Designing a minibinder against a DUF433 domain-containing protein

Let us begin with a tryptophan. It sits on a helix of our target, a DUF433 domain-containing protein, among several arginines, and offers both a broad ring to lean on and a hydrogen-bond donor.

Here is the target: MTLASNGQVAIIRTERGLAIAGTRITVYDVMDYLKAQYPPKLIREKLGLNDEQIHSALAYIETHRTEVEAEYQECLRTAAEIRQYWEERNRERFAKIAAIPPKPDQEALRAKLQAWKARIEAQS

And here is our starting minibinder, 73 residues in four helices: SEEERIKKEKEALEIFFMLRGIDFKDHLKELVKEFFKEEKEKKSRAYYYFDRKSAEEYLISIYFSRLKKELNQ

In silico complex, binder last:
Amino acid sequence: MTLASNGQVAIIRTERGLAIAGTRITVYDVMDYLKAQYPPKLIREKLGLNDEQIHSALAYIETHRTEVEAEYQECLRTAAEIRQYWEERNRERFAKIAAIPPKPDQEALRAKLQAWKARIEAQS
Amino acid sequence: SEEERIKKEKEALEIFFMLRGIDFKDHLKELVKEFFKEEKEKKSRAYYYFDRKSAEEYLISIYFSRLKKELNQ
């Protein structure tokens, strides 16, 4: 752990990129909210950070703007590629499973699934 | 809570698969193995970014998105 003195929180290089010390939150997570034009207080609340953590992350981003922006764009491209690949791969696999007729005489299981669907949709 | 949501999504998938004679837990284990094998070979950030639990949750989320579409037919 990098020492945090005078209220500063270190931004450290990890295998996941630039992270806020003591958390799994990266500066790229902060960048998501900055690009959506969220004020710092709301970003703090959304990410579960304290004032020192969000302040240090924002200061780091401004001081290292070019580097952070380039890495953020690489993260977006990589995440989009990974999601697209696995969504496509699993689409056909899931479709084959869905084409299997459900077993007869399992109305209780079907009803339970519909109840779960309704509960999950109400929460989104 | 995100953990509670993922548990509910996984349970729904387990029921959907069980109705078709398939163990979703075993299916998910194979998906996770496939995910790490391929992402390691690609030397992608995903290989370094995901641990086993987060990869599992990610794949559940992808499958549940398809399940929702299926149930709305």

That tryptophan is target W86, and the site continues through target F94 and I97 to a later helix bearing L109 and W116. Every structure and outcome we discuss is computed from a predicted interface, and none is measured. At each step we compare a variant with the reference, the best design so far, and substitutions carry forward only when they improve on it.

1. We start with E11M and I22Y in the binder: predicted binding is on par with the reference. In the first helix, binder position 11 trades a salt bridge with target K112 for contact with W116. In the following loop, the tyrosine keeps target I97 and also reaches I100. The added packing may offset the lost charge pair.

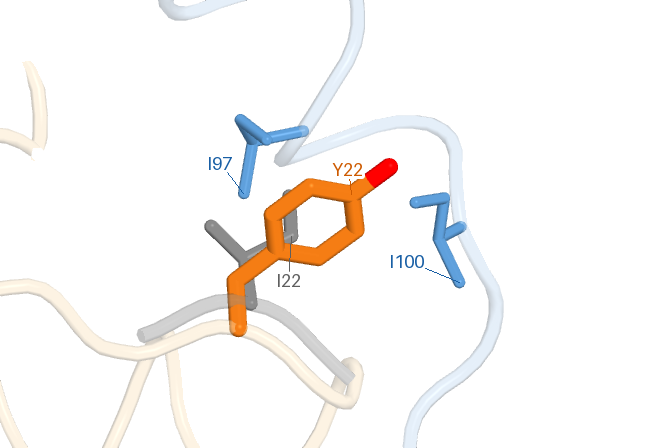
I22Y beside target I97 and I100, with the old side chain gray, the new one orange and the target's residues blue. These views use one predicted model apiece and draw its polar contacts as dashes; a bond that most other predictions lack is treated as absent in the text.

2. The H27F variant's predicted affinity for the target is maintained. On the binder's second helix, the histidine rests against target R93; phenylalanine does the same and extends to I97. That extra hydrophobic contact is apparently not enough to matter.

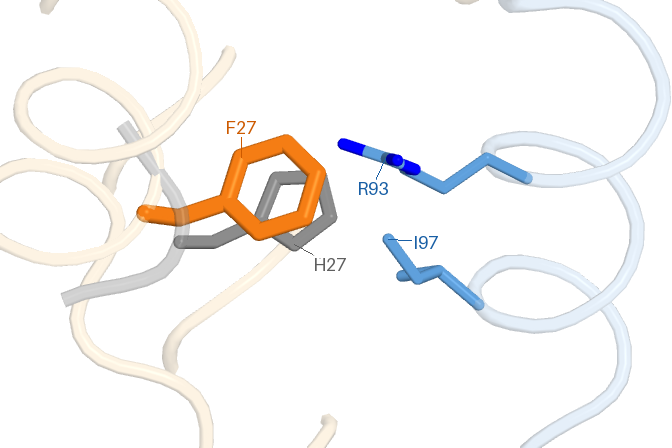
H27F with target R93 and I97.

3. Introduced together, E39M and R66Y are a neutral change for modelled binding. The second-helix methionine gives up a hydrogen bond to target W86 and only grazes it. The fourth-helix tyrosine retains target R91 and F94 and adds hydrogen bonds to the backbone of E87 and R91. Gain and loss may cancel.

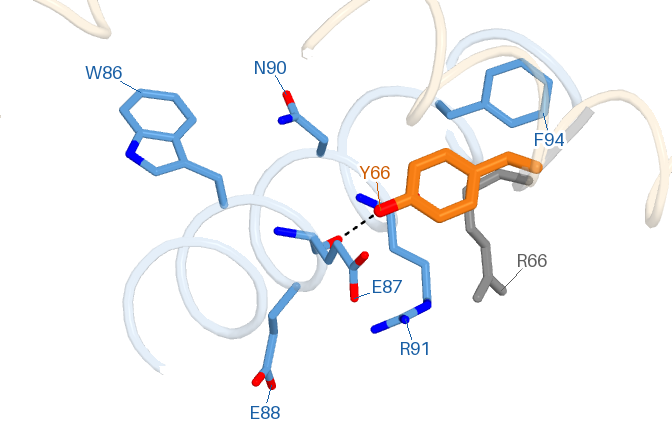
R66Y among target W86, E87, E88, N90, R91 and F94.

4. With L67M included, the binder is expected to track the reference closely. Either side chain lies against target F94 from the fourth helix, so the two similarly sized hydrophobic residues seem to do the same job.

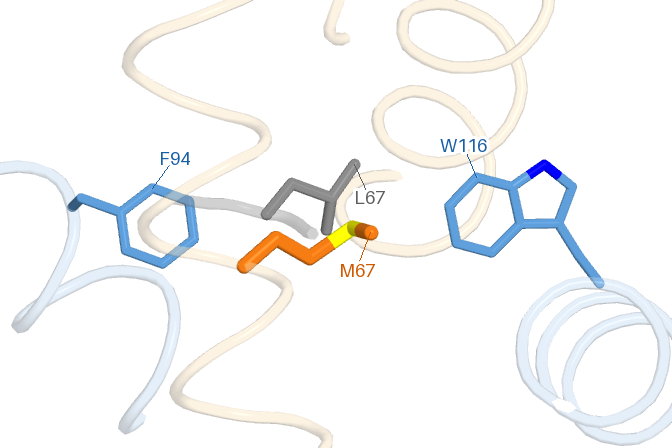
L67M with target F94 and W116.

5. Against the reference, E11L with F64R is predicted to tie on binding. The leucine loses the salt bridge to target K112 and finds no lasting partner. On the fourth helix, binder position 64 shifts from target I120 to W116, whose ring can be a suitable neighbour for arginine. Twice now, the K112 bridge looks dispensable.

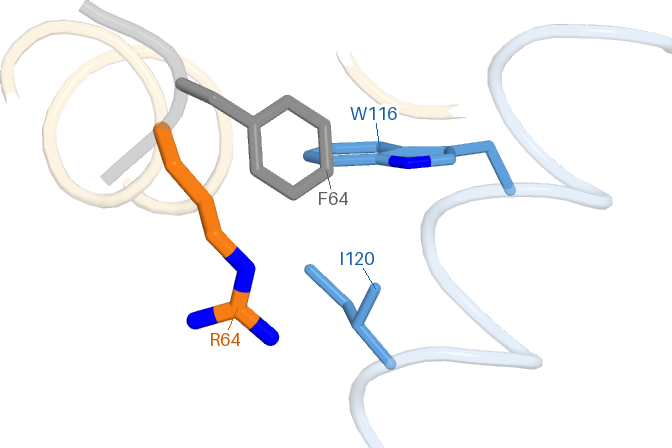
F64R with target W116 and I120.

6. Next, E70K in the binder: computed binding is level with the reference. This fourth-helix position touches target A98 before and after. A small nonpolar neighbour presumably cares little which charge the side chain carries.

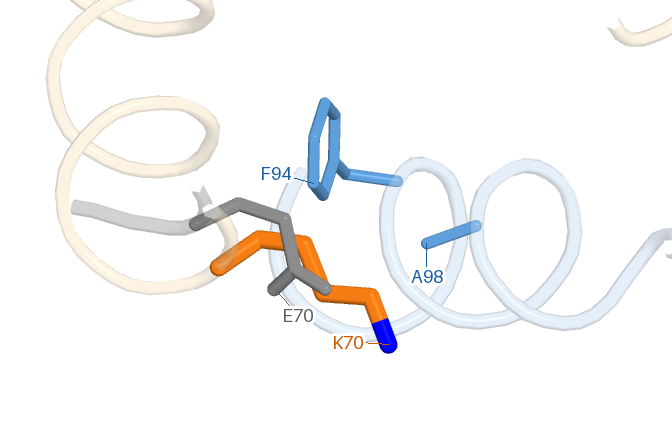
E70K with target F94 and A98.

7. The Y58M variant's predicted affinity increases. From the fourth helix, the tyrosine lies on target I82 and R83 and hydrogen-bonds to the R83 backbone. Methionine gives up that bond, keeps both neighbours and reaches target W86, while binder F50 settles against target I82. A flexible, nonpolar chain plausibly fits this patch better than a rigid ring. This becomes our reference.

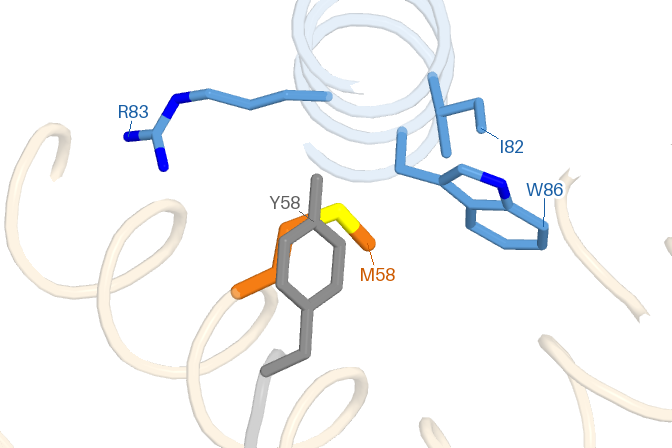
Y58M with target I82, R83 and W86.

8. Introduced into this binder, L31A and F35V are neutral for predicted binding. Both shrink second-helix side chains. The alanine all but withdraws from target R93, and the valine lets go of target I82 while holding W86. This face seems to tolerate some loss of bulk.

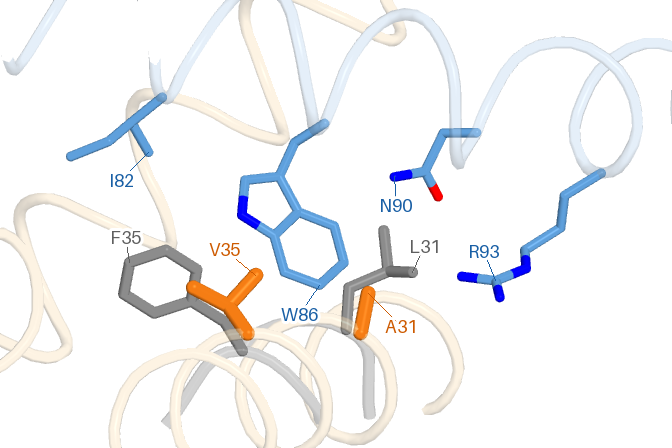
F35V and L31A with target I82, W86, N90 and R93.

9. With F16I and E39F included, the binder is expected to bind much like the reference. Binder F16, in the first helix, touches target F94, A98 and L113, and binder E39 hydrogen-bonds to target W86. Neither replacement keeps a stable contact. Binder E3 gains a salt bridge to target K46, but the contacts do not really explain the tie.

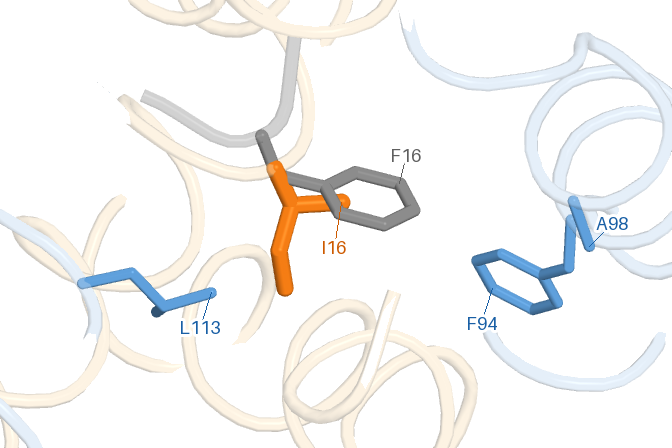
F16I with target F94, A98 and L113.

10. Against the reference, S65D ties on modelled binding. The fourth-helix serine hardly reaches target R83. Aspartate forms a salt bridge with it but also sits near target E87, so repulsion may cancel the attraction.

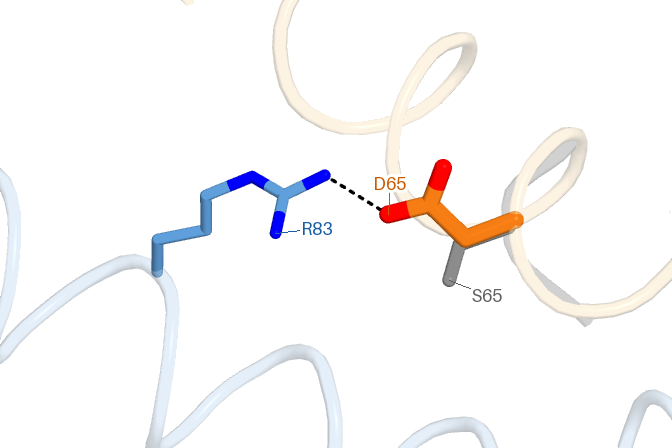
S65D with target R83.

11. Now M58D and F64R: predicted to be a poorer binder than the reference. Aspartate replaces methionine's packing against target I82, R83 and W86 with a salt bridge to R83, while the arginine again moves from target I120 to W116. F64R was tolerated in a different pairing at step 5, so suspicion falls on placing a charge in the hydrophobic patch, though neither substitution is tested alone. We keep binder M58.

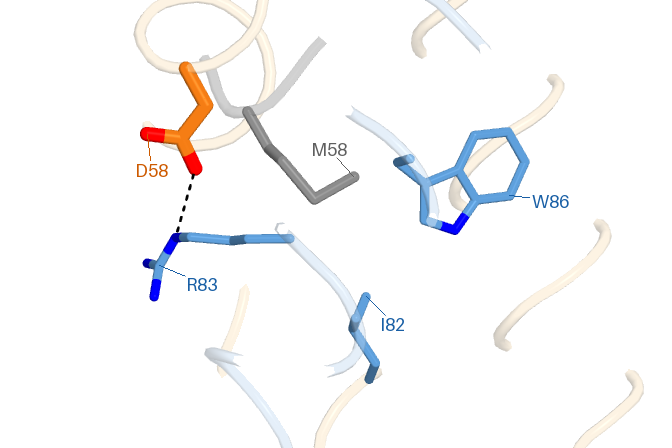
M58D with target I82, R83 and W86.

12. The N72L variant's computed affinity rises. Near the end of the fourth helix, asparagine hydrogen-bonds to target K117. Leucine instead lies against target I120 and E121, and binder K68 also comes to touch target I120. Covering nonpolar surface is probably worth more here than a hydrogen bond for which water can compete. We carry N72L forward.

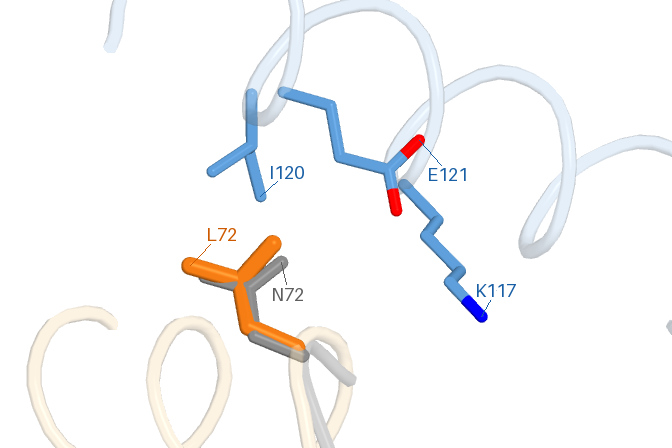
N72L with target K117, I120 and E121.

13. Introduced into the first helix, I15V and F16W are a neutral change for predicted binding. Valine keeps isoleucine's contacts with target L109, K112 and L113. Tryptophan keeps phenylalanine's partners and adds target I97. Much the same surface stays covered, which may explain the result.

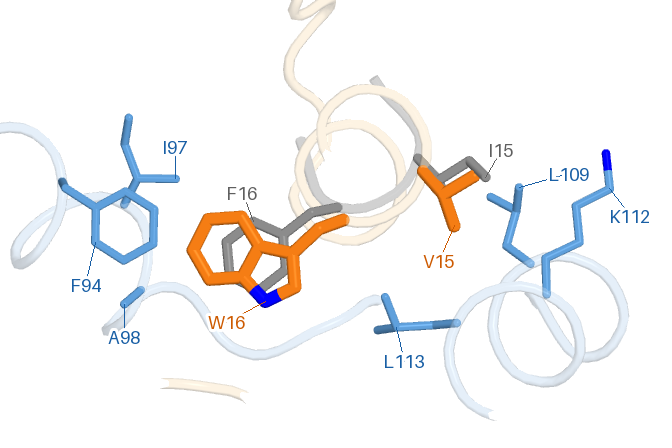
F16W and I15V with target F94, I97, A98, L109, K112 and L113.

14. With M18A included, the binder is expected to keep pace with the reference. The first-helix methionine leans on target L109, which alanine only brushes. That contact may be peripheral, or new contacts from binder R45 and Y49 to target T78 may compensate.

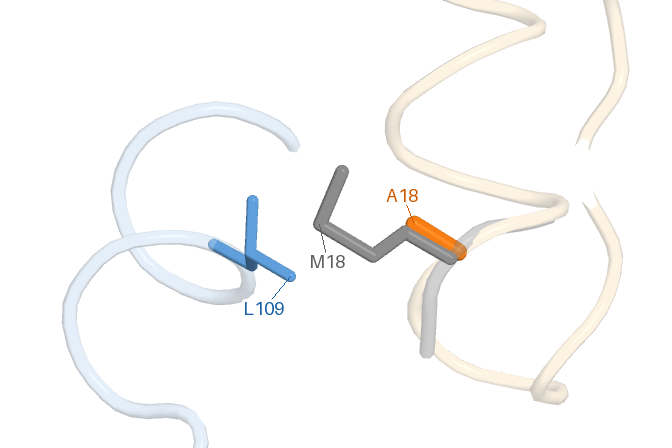
M18A with target L109.

15. Against the reference, I22V with E39P is a predicted draw on binding. The shorter loop residue still meets target I97. Proline loses the hydrogen bond and packing with target W86 and can disrupt a helix, yet the pair shows no net cost. Once more, that bond appears optional.

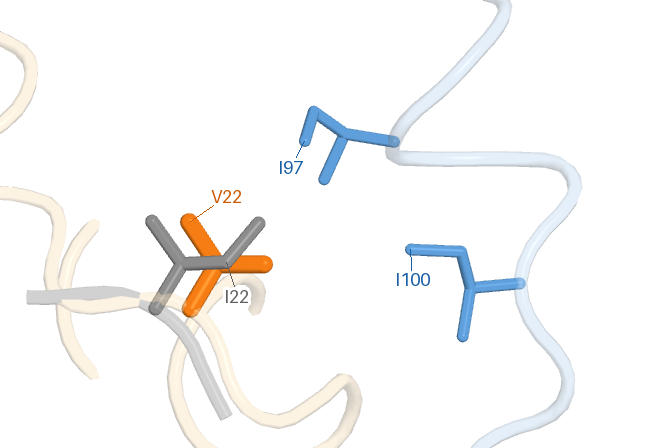
I22V with target I97 and I100.

16. We return to S65D, now in the binder carrying L72: predicted binding is on par with the reference. Serine's glancing contact again becomes a salt bridge to target R83, with the like charge of target E87 nearby. The same balance seems to apply.

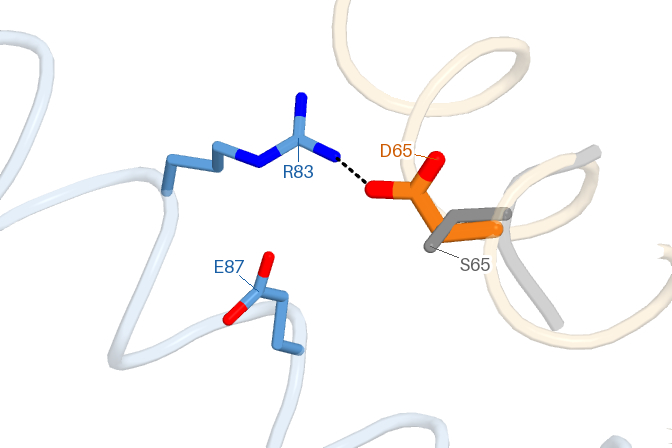
S65D with target R83 and E87.

17. With Y49L and S65D together, predicted affinity increases. In the binder's third helix, the tyrosine rests only on target C75, whereas leucine meets C75, T78 and A79. The aspartate pairs with target R83 as before. Binder F50 also gains target A79, and binder S61 gains a backbone hydrogen bond to target R83. Since S65D alone tied against this same reference, Y49L makes the difference, by itself or jointly with it. Perhaps the compact leucine nestles better among these small residues. We keep both substitutions.

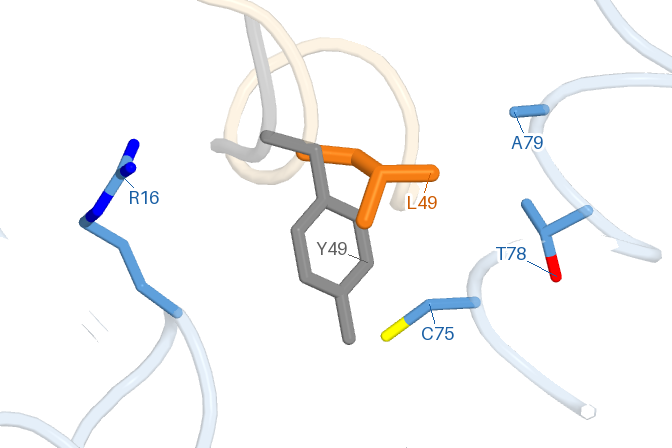
Y49L with target R16, C75, T78 and A79.

18. Introduced into the fourth helix, S61E and R66Q are neutral for modelled binding. Glutamate exchanges serine's hydrogen bonds to target R83 for a salt bridge. Glutamine removes a like-charge encounter with target R91 but loses the packing there too, retaining F94. Each may be an even trade, and the reference stands.

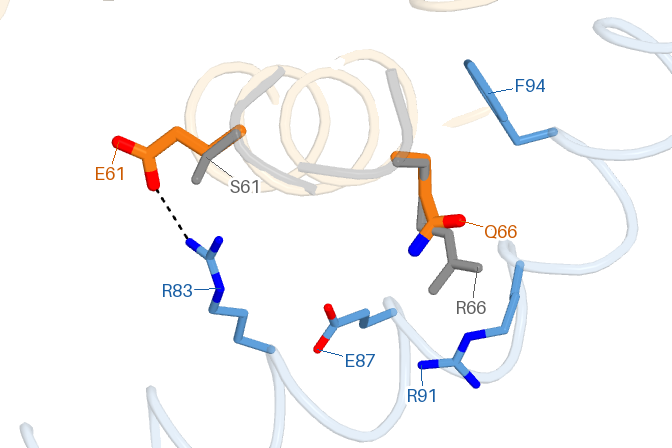
R66Q and S61E with target R83, E87, R91 and F94.

Our best design is therefore the one from step 17. It carries Y49L, Y58M, S65D and N72L, and is predicted to bind far better than the start, with a confidently modelled interface.

Here is its sequence: SEEERIKKEKEALEIFFMLRGIDFKDHLKELVKEFFKEEKEKKSRAYYLFDRKSAEEMLISIYFDRLKKELLQ

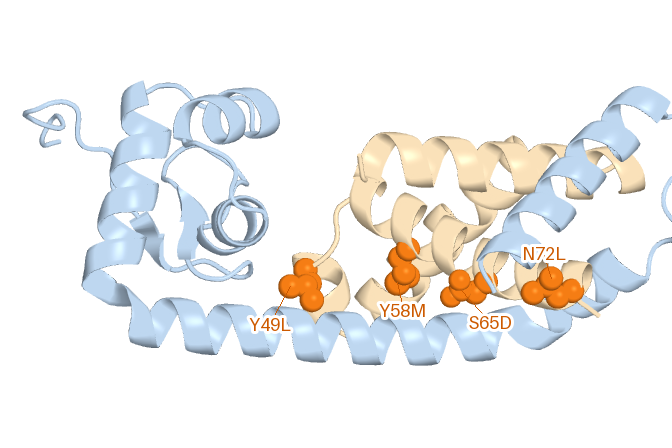
The whole final complex, with the target pale blue, the binder pale orange and the side chains of Y49L, Y58M, S65D and N72L as orange spheres.

So what does this target want from a binder? The predictions favor medium-sized, nonaromatic hydrophobic side chains at three binder positions: methionine at 58 against target I82, R83 and W86; leucine at 72 against target I120 and E121; and leucine at 49 against target C75, T78 and A79. That last one is seen only alongside binder D65, which pairs with target R83.

Around these, binder I15 and L19 cover the region of target L109, binder I62 and Y63 meet target W86 and F94, and binder E34 and E38 pair with target R89. Most of these go untested, so their importance is inferred from the structure. Binder positions 11, 16, 22, 39 and 66 look more permissive, although they change only in paired substitutions.

The predictions argue against trading the packing at binder position 58 for a charge, even one that makes a salt bridge. Nor do they reward a larger ring or an extra charge pair merely for adding contacts. What they favor is nonpolar side chains that fit closely along the target's helices.